# A minibinder against a DUF3293 protein

The target was a DUF3293 domain-containing protein from Shewanellaceae. Its binding site spanned helices, strands and loops. In the starting design, a minibinder of 66 residues, the N-terminal loop lay against a mixed aromatic and polar surface, while helices 1 and 3 met a largely hydrophobic stretch near the target's C-terminus.

Target sequence: MNDSIETLWRFYKETEFLFTQILSSQLSFAIITAYNPCGEVLTACQNGLLDRKLQHEIHRLGLPYRAMIGTSHDRKHMEKSWAVVIDKAQAVKLGCQFNQNAIYYVEADCLHLIPCLVAKFDAHLGAFSPRVKLLLEFPDIG

Starting binder: PNWPGGGLTREDIIRSAREALAEAASRFTEEERAEIRRAIDALKDVESSAEFNRRRRAILDAIFSR

Co-folded model of the target and the binder:
Amino acid sequence: MNDSIETLWRFYKETEFLFTQILSSQLSFAIITAYNPCGEVLTACQNGLLDRKLQHEIHRLGLPYRAMIGTSHDRKHMEKSWAVVIDKAQAVKLGCQFNQNAIYYVEADCLHLIPCLVAKFDAHLGAFSPRVKLLLEFPDIG
Amino acid sequence: PNWPGGGLTREDIIRSAREALAEAASRFTEEERAEIRRAIDALKDVESSAEFNRRRRAILDAIFSR
Repeated sequence: MNDSIETLWRFYKETEFLFTQILSSQLSFAIITAYNPCGEVLTACQNGLLDRKLQHEIHRLGLPYRAMIGTSHDRKHMEKSWAVVIDKAQAVKLGCQFNQNAIYYVEADCLHLIPCLVAKFDAHLGAFSPRVKLLLEFPDIG
Repeated sequence: PNWPGGGLTREDIIRSAREALAEAASRFTEEERAEIRRAIDALKDVESSAEFNRRRRAILDAIFSR
């Protein structure tokens, strides 16, 4: 039977990550977006405002960060995101603050999908590095 | 991440919370489980979307001990 949360969770497990610069494998970090809070599709302008608010909050906290894009394999669903050097508990709080269903967390190249507003448990997704696509420039998200 | 183009129904959210509580049950006393279950069951009666989401977050914080 279709379970919308189960379908969504499986979709999240297939995410790839677009970067323009390589990250150090020694870092532990979160991947967080402000796009489409609570799963509500917003305009590019609205999402841009939320993205800037998230970046501002990360910067206010004094945390190292890098821009990146989380995407489905076919690139039909792309979300501007931030790789942020932050501890896991604080990352979850930040994801909840921006009304995200989930965030990603990377430790020692191990990728985890961590729930925020959906009632699922942490999922280990295997290695992070094979999901990274290194680009010269980011594609236009719209 | 979120799923663009579709939200979860209230039924989906309530069912998922009950399942998560059942899976986490060994971490709670019977009284704690009953309290969380009552909070989940009460979600179906909440009219306001803002109040629903506020309670939803509180329930998940309790289940995940965060």

All structures and binding outcomes described here were predicted by computer, and none was measured. At each step a script changed the parent, meaning the best design so far, and only a variant that bettered the parent replaced it.

## The N-terminal loop and the helical face

Step 1 changed P to G at position 4 and R to M at position 57. The loop proline had grazed target N36, V41 and H77, and the arginine, in helix 3, had rested on target C96. The predicted affinity roughly equalled the parent's. Binder M57 lay against target C96 and L117, suggesting that a long side chain could serve there without a charge.

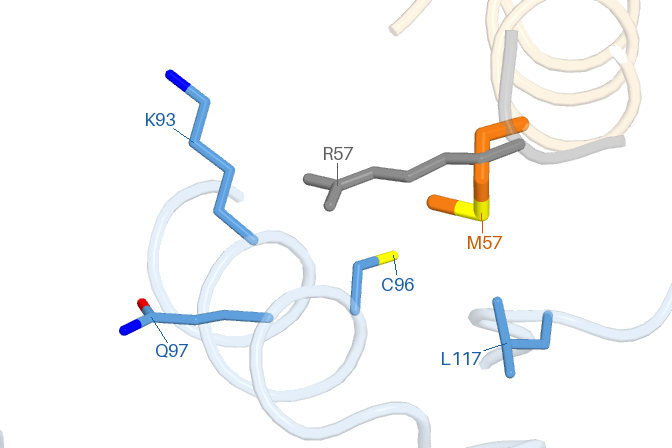
R to M at position 57, with the old side chain in gray, the new in orange, and target K93, C96, Q97 and L117 in blue. The close-ups each come from a single predicted structure, whose polar contacts are dashed; the description keeps to bonds found in a majority of the models.

Step 2 changed E to D at position 23, R to D at position 57 and R to Y at position 66. The old residues had touched target F121, C96 and V92, respectively, and the terminal arginine had hydrogen-bonded to the target backbone at P115 and C116. In this variant, the modelled bond with the target was far weaker than the parent's. No reliable placement emerged to show which change was responsible.

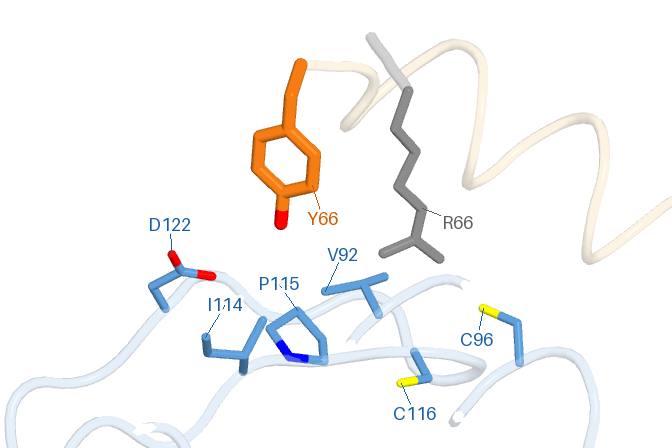
R to Y at position 66, overlaid on the parent's pose near target V92, P115 and C116.

Step 3 changed P to W at position 1 and R to L at position 56. The proline had sat against target Y12 and A102 to Y104, while the arginine had touched target L117 and bonded to its backbone. Predicted binding was essentially preserved. Binder W1 reached further, to target I31, T33, G70 and E79, but the pose shifted and binder positions 2 and 56 lost hydrogen bonds. Gains and losses may have cancelled.

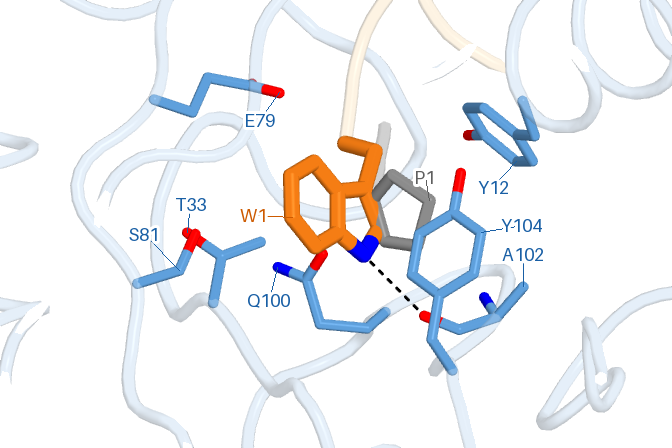
P to W at position 1, among target Y12, T33, E79 and Y104.

Step 4 changed L to F at position 60, where helix 3 had covered target L117, V118 and A119. One would have expected this variant to bind about as tightly as the parent. The ring kept the first two contacts, while binder F64 lost target A119 and K120. The hydrophobic patch apparently accepted the extra bulk without net benefit.

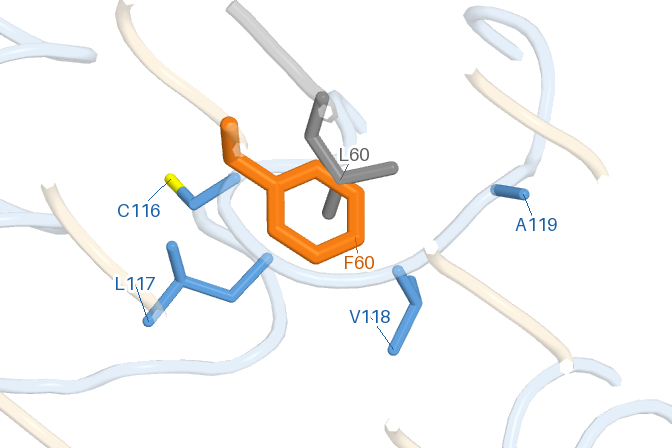
L to F at position 60, beside target L117, V118 and A119.

Step 5 changed W to F at position 3, P to G at position 4 and S to K at position 49. The tryptophan had only brushed target L8 and Y12, the proline was similarly loose, and the serine had no stable partner. Per the model, binding moved upward from the parent's, and all three changes were kept.

Binder F3 settled among target F11, Y12, T15, G70, T71, H77 and E79, and K49, in helix 3, formed a salt bridge with target E40. A smaller ring beside a flexible glycine may have helped the loop seat itself, although no change was tested alone.

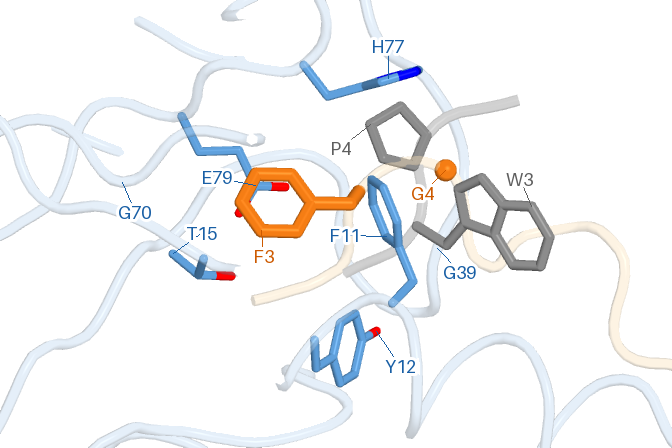
W to F at position 3 and P to G at position 4, near target F11, Y12, G39 and E79.

Step 6 changed L to Y at position 8, a loop residue that had touched target S4 and I5. This binder was a stronger predicted hit than the parent and replaced it. The tyrosine extended to target L8, C38, N101 and V118, hydrogen-bonding to N101 and the backbone of C38. A ring tipped with a hydroxyl plausibly suited this partly polar surface.

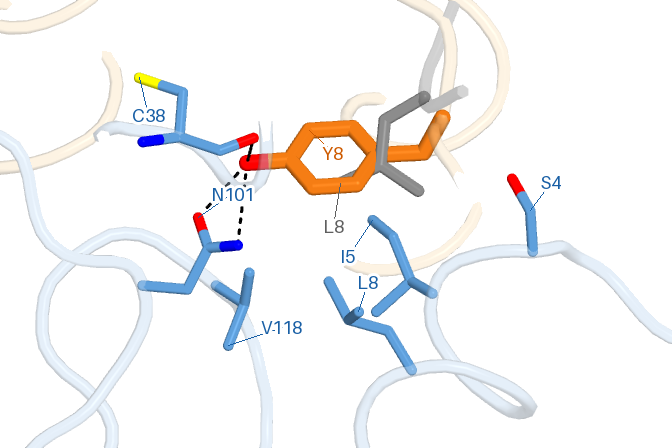
L to Y at position 8, among target I5, C38, N101 and V118.

## The helices and their flanking loops

Step 7 changed L to F at position 60 in the new parent, where leucine still covered target L117 to A119. The computed affinity trailed the parent's by a wide margin, and the binder could not be placed with confidence. Since this change had been neutral earlier, the intervening changes probably mattered. Binder Y8 now also touched target V118, so the two rings may have competed for room.

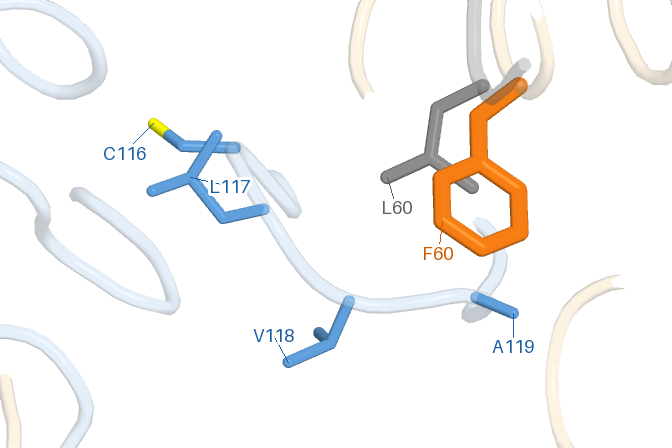
L to F at position 60, with target C116 to A119.

Step 8 changed R to N at position 15, R to A at position 56 and R to E at position 66. The first arginine had formed a salt bridge with target D3, and the others had bonded to the target backbone from P115 to L117. The variant's predicted hold on the target was much weaker than the parent's. All those links disappeared, as did the hydrogen bonds of binder Y8 to target C38 and N101. Their combined loss was the likely cause.

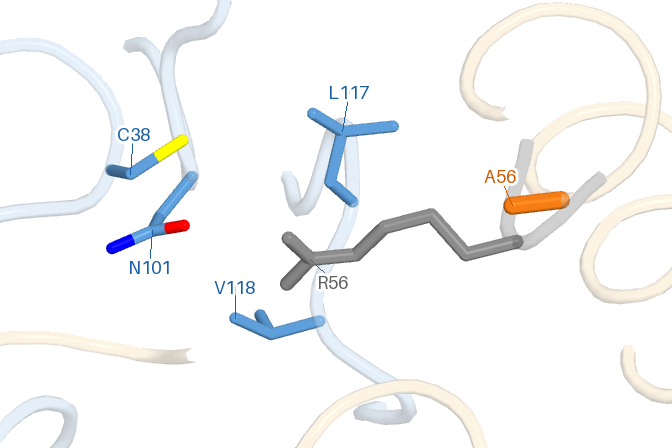
R to A at position 56, near target C38, N101 and L117.

Step 9 changed E to Y at position 23, F to V at position 64 and R to P at position 66. The first two residues had leaned on target F121, the phenylalanine also on K120, and the arginine had bonded to target P115 and C116. Modelled binding was severely impaired. Both contacts with F121 survived, but binder V64 fell short of K120, and P66, unable to donate hydrogen bonds, found no lasting partner. The binder's C-terminal end had probably loosened.

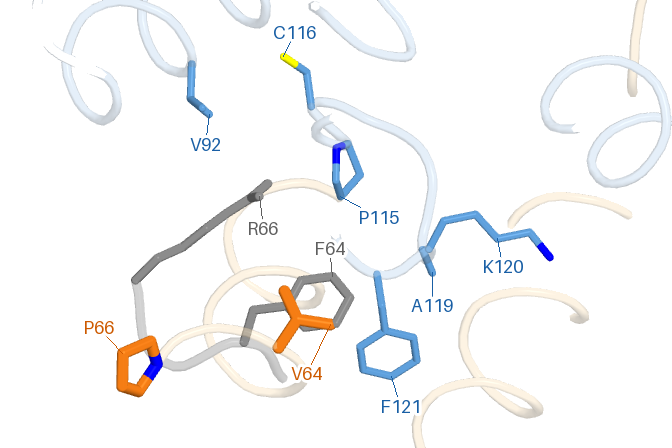
F to V at position 64 and R to P at position 66, near target P115, C116, K120 and F121.

Step 10 changed N to E at position 2, Y to H at position 8 and L to Y at position 60. The asparagine had lain along target N36, G39 and V41, the tyrosine had bonded to target C38 and N101, and the leucine had covered target L117 to A119. The variant was expected to bind far more weakly than the parent. Its placement was too uncertain for contacts to explain why.

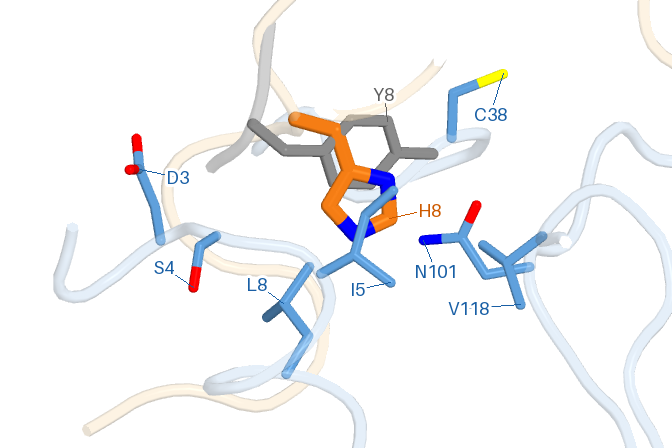
Y to H at position 8, among target I5, C38, N101 and V118.

Step 11 changed S to Y at position 16 and L to F at position 60. Both old residues had met target A119, the helix 1 serine by bonding to its backbone. In the model, binding fell far below the parent's, with no dependable pose. The phenylalanine alone had caused a large drop in this parent, so the tyrosine's effect remained unknown.

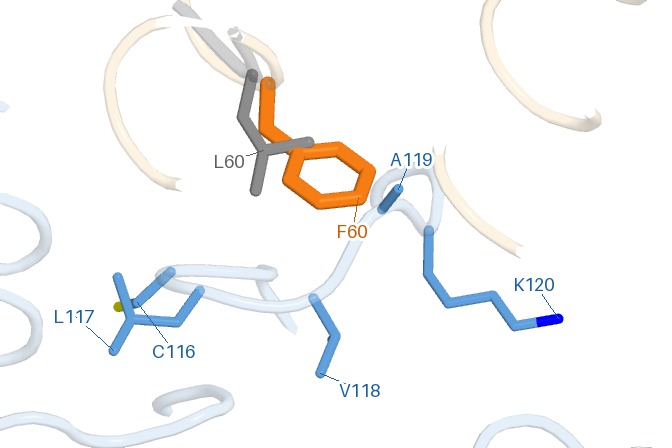
L to F at position 60, overlaid on the parent's pose beside target C116 to K120.

## The N-terminus and the contacts along the helices

Step 12 changed P to F at position 1 and E to Q at position 19. The proline had touched target Y12, T33 and Q100, and the glutamate, in helix 1, had lain near the like charge of target D3. The result was a stronger computed hit and became the parent. Binder F1 reached target A102 and Y104 and added backbone bonds to Y35 and Q100, while binder Q19 only skimmed D3. Fuller packing, relief of repulsion or both could have accounted for the gain.

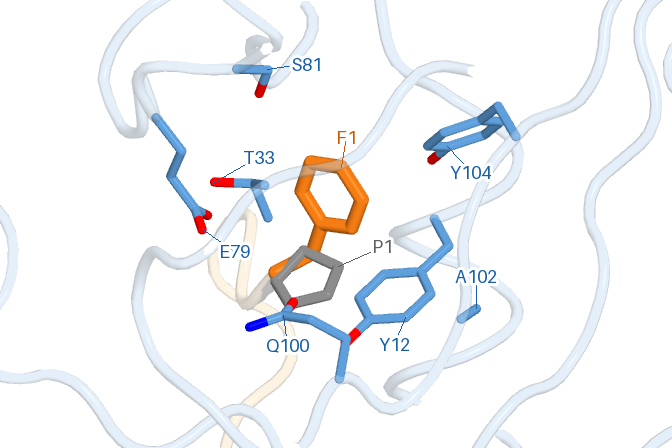
P to F at position 1, among target Y12, T33, A102 and Y104.

Step 13 changed F to I at position 3, G to Y at position 6 and R to V at position 57. The phenylalanine had nestled among target residues including Y12, T15 and E79, the glycine had grazed target L8 and G39, and the arginine had rested on target C96 and L117. Predicted affinity lagged far behind the parent's. Binder Y6 found target T7 and F11, but I3 lost much of the ring's packing and V57 scarcely reached the target. The shorter, branched side chains probably fitted poorly.

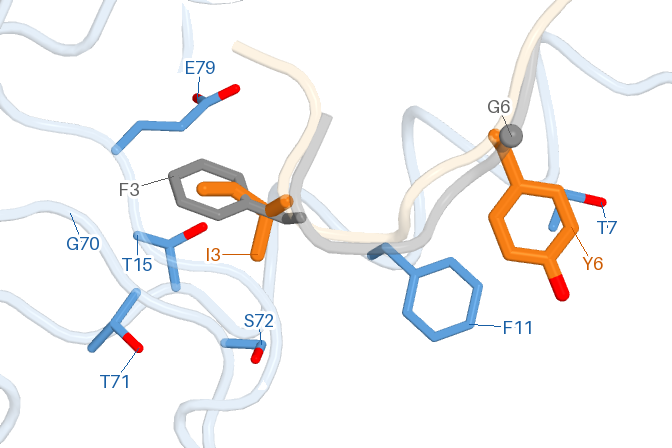
F to I at position 3 and G to Y at position 6, near target T7, F11, T71 and S72.

Step 14 changed G to R at position 7, I to M at position 13 and Q to Y at position 19. These residues had made only glancing contact with target S4, I5 and D3, respectively. The modelled association was far weaker than the parent's, and no trustworthy pose emerged. The sparse original contacts did not explain the loss.

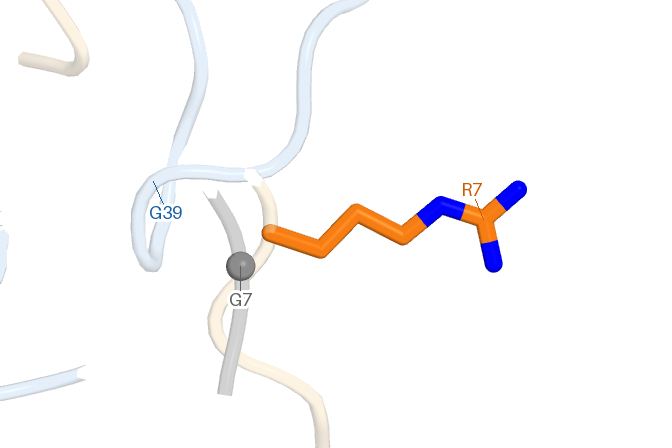
G to R at position 7, beside target G39.

Step 15 changed E to W at position 23, which had touched target F121, and R to V at position 56, which had bonded to the backbone of target L117. Computed binding was greatly impaired, leaving the binder's position uncertain. Valine's side chain could not have made that bond, but leucine had been tolerated there in step 3, so the bulky tryptophan or valine's poor fit to a helix may have contributed.

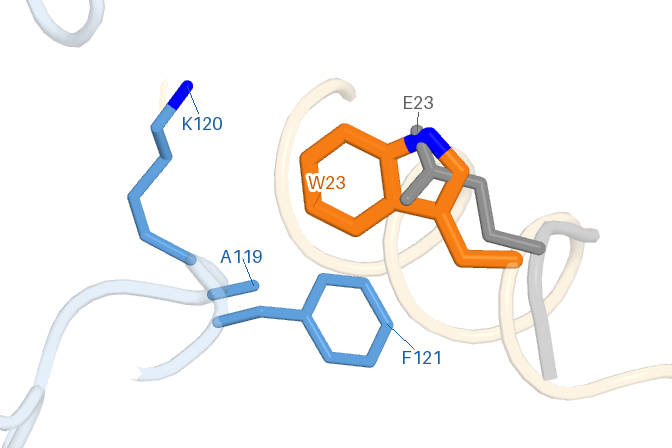
E to W at position 23, overlaid on the parent's pose near target A119, K120 and F121.

Step 16 changed F to P at position 1, Y to L at position 8 and L to F at position 60. The old contacts had included target Y12 and Y104 for the phenylalanine, target N101 and V118 for the tyrosine, and target L117 to A119 for the leucine. One would have expected much tighter binding than the parent's, and all three changes were carried forward.

Binder L8 left target V118, while F60 lay on target L117 and V118. The backbone of binder G7 and L8 hydrogen-bonded to that of target G39 and C38. This fitted the idea that there was room for a ring at position 8 or 60 but not both. Yet F60 had been neutral alongside binder L8 in step 4, so the gain could be credited only to the combination in this background.

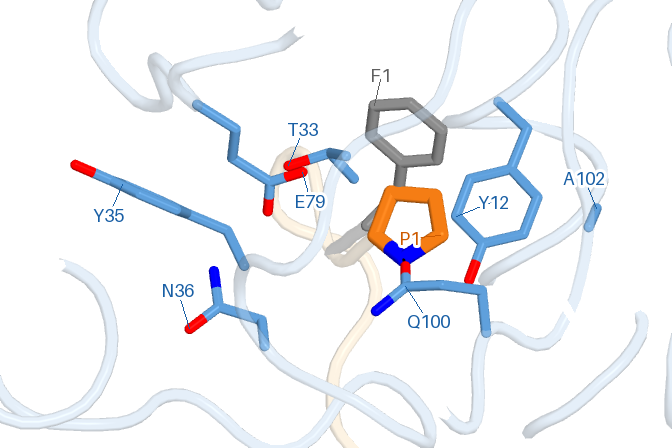
F to P at position 1, among target Y12, T33 and Q100.

Step 17 changed G to A at position 7 and R to Q at position 57. The glycine had paired with the backbone of target G39, and the arginine had met target C96, L117 and N99. Per the model, binding moved sharply downward from the parent's. Binder Q57 retained those partners, whereas A7 exchanged the backbone bond for contact with target E40. This pointed tentatively to a need for glycine's conformational freedom.

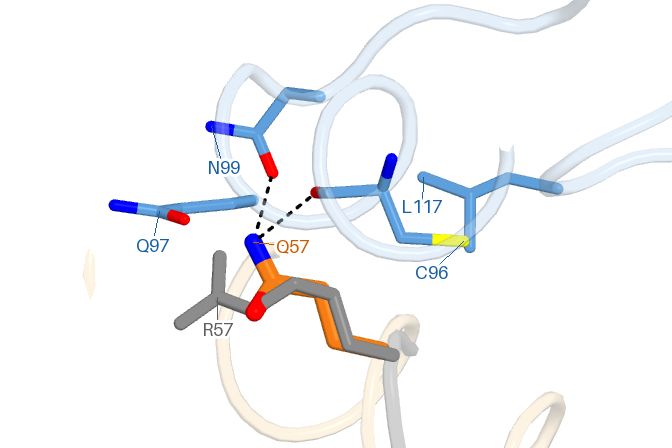
R to Q at position 57, near target C96, N99 and L117.

Step 18 changed F to M at position 3, A to P at position 20 and N to R at position 53. The ring had occupied the site around target Y12 and T71, while the alanine and asparagine had touched target A119 and N99, respectively. This binder was a far weaker predicted hit than the parent and had no well-defined pose. Loss of the ring and disruption of helix 1 by proline were both plausible causes.

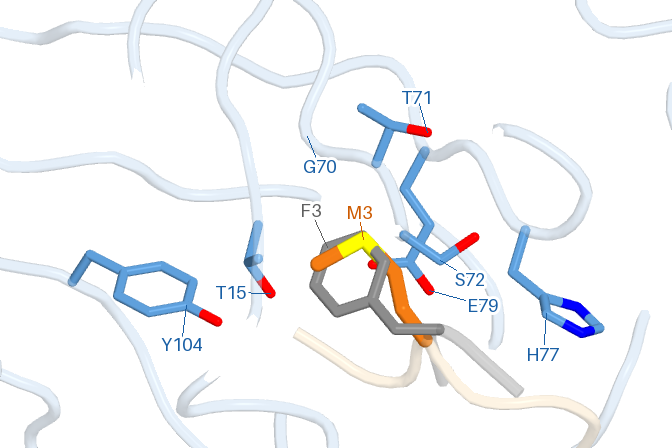
F to M at position 3, among target T15, G70, T71 and E79.

Step 19 changed E to M at position 23, where glutamate had leaned on target F121. The predicted affinity trailed the parent's. Methionine touched more of the target, A119 and K120 as well as F121, so the contacts did not explain the decline.

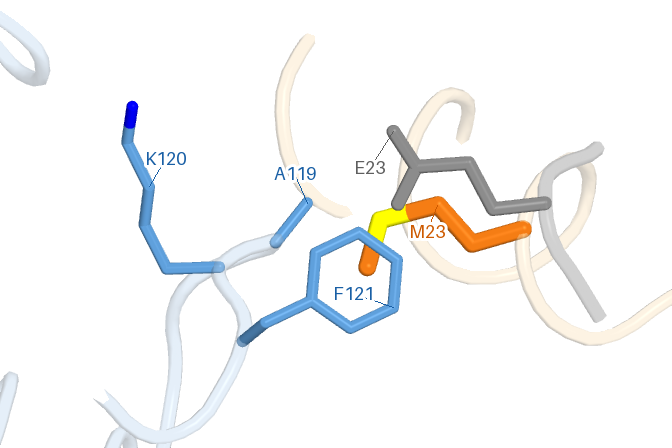
E to M at position 23, beside target A119, K120 and F121.

## The interface as a whole

The best design came from step 16 and was predicted to bind far better than the start, with a confidently modelled interface. It retained W to F at position 3, P to G at position 4, E to Q at position 19, S to K at position 49 and L to F at position 60.

Final binder: PNFGGGGLTREDIIRSARQALAEAASRFTEEERAEIRRAIDALKDVESKAEFNRRRRAIFDAIFSR

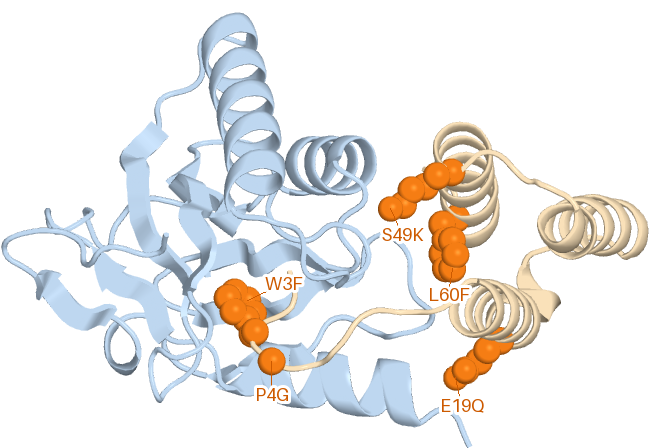
The final complex, with the target in pale blue, the binder in pale orange and side chains that differ from the start as orange spheres.

The predictions favored a closely seated N-terminal loop, with binder P1 against target Y12, N2 along target N36, G39 and V41, and phenylalanine at position 3 among target Y12, T15, G70, T71 and E79. Glycines at binder positions 4 and 7 and leucine at 8 accompanied backbone pairing with target C38 and G39.

On the helices, they favored phenylalanine at position 60 over target L117 and V118, a long side chain at 57 against target C96, and arginines at 56 and terminal position 66 to engage the target backbone. The preferred design also offered lysine at 49 to target E40, neutral glutamine at 19 and glutamate at 23 beside target F121. Most of these preferences were inferred from grouped changes.

The predictions argued against aromatic rings at both 8 and 60 and against methionine at 23. Less directly, they disfavored losing the ring at 3, the glycine at 7 or the arginine at 66, and placing proline within helix 1.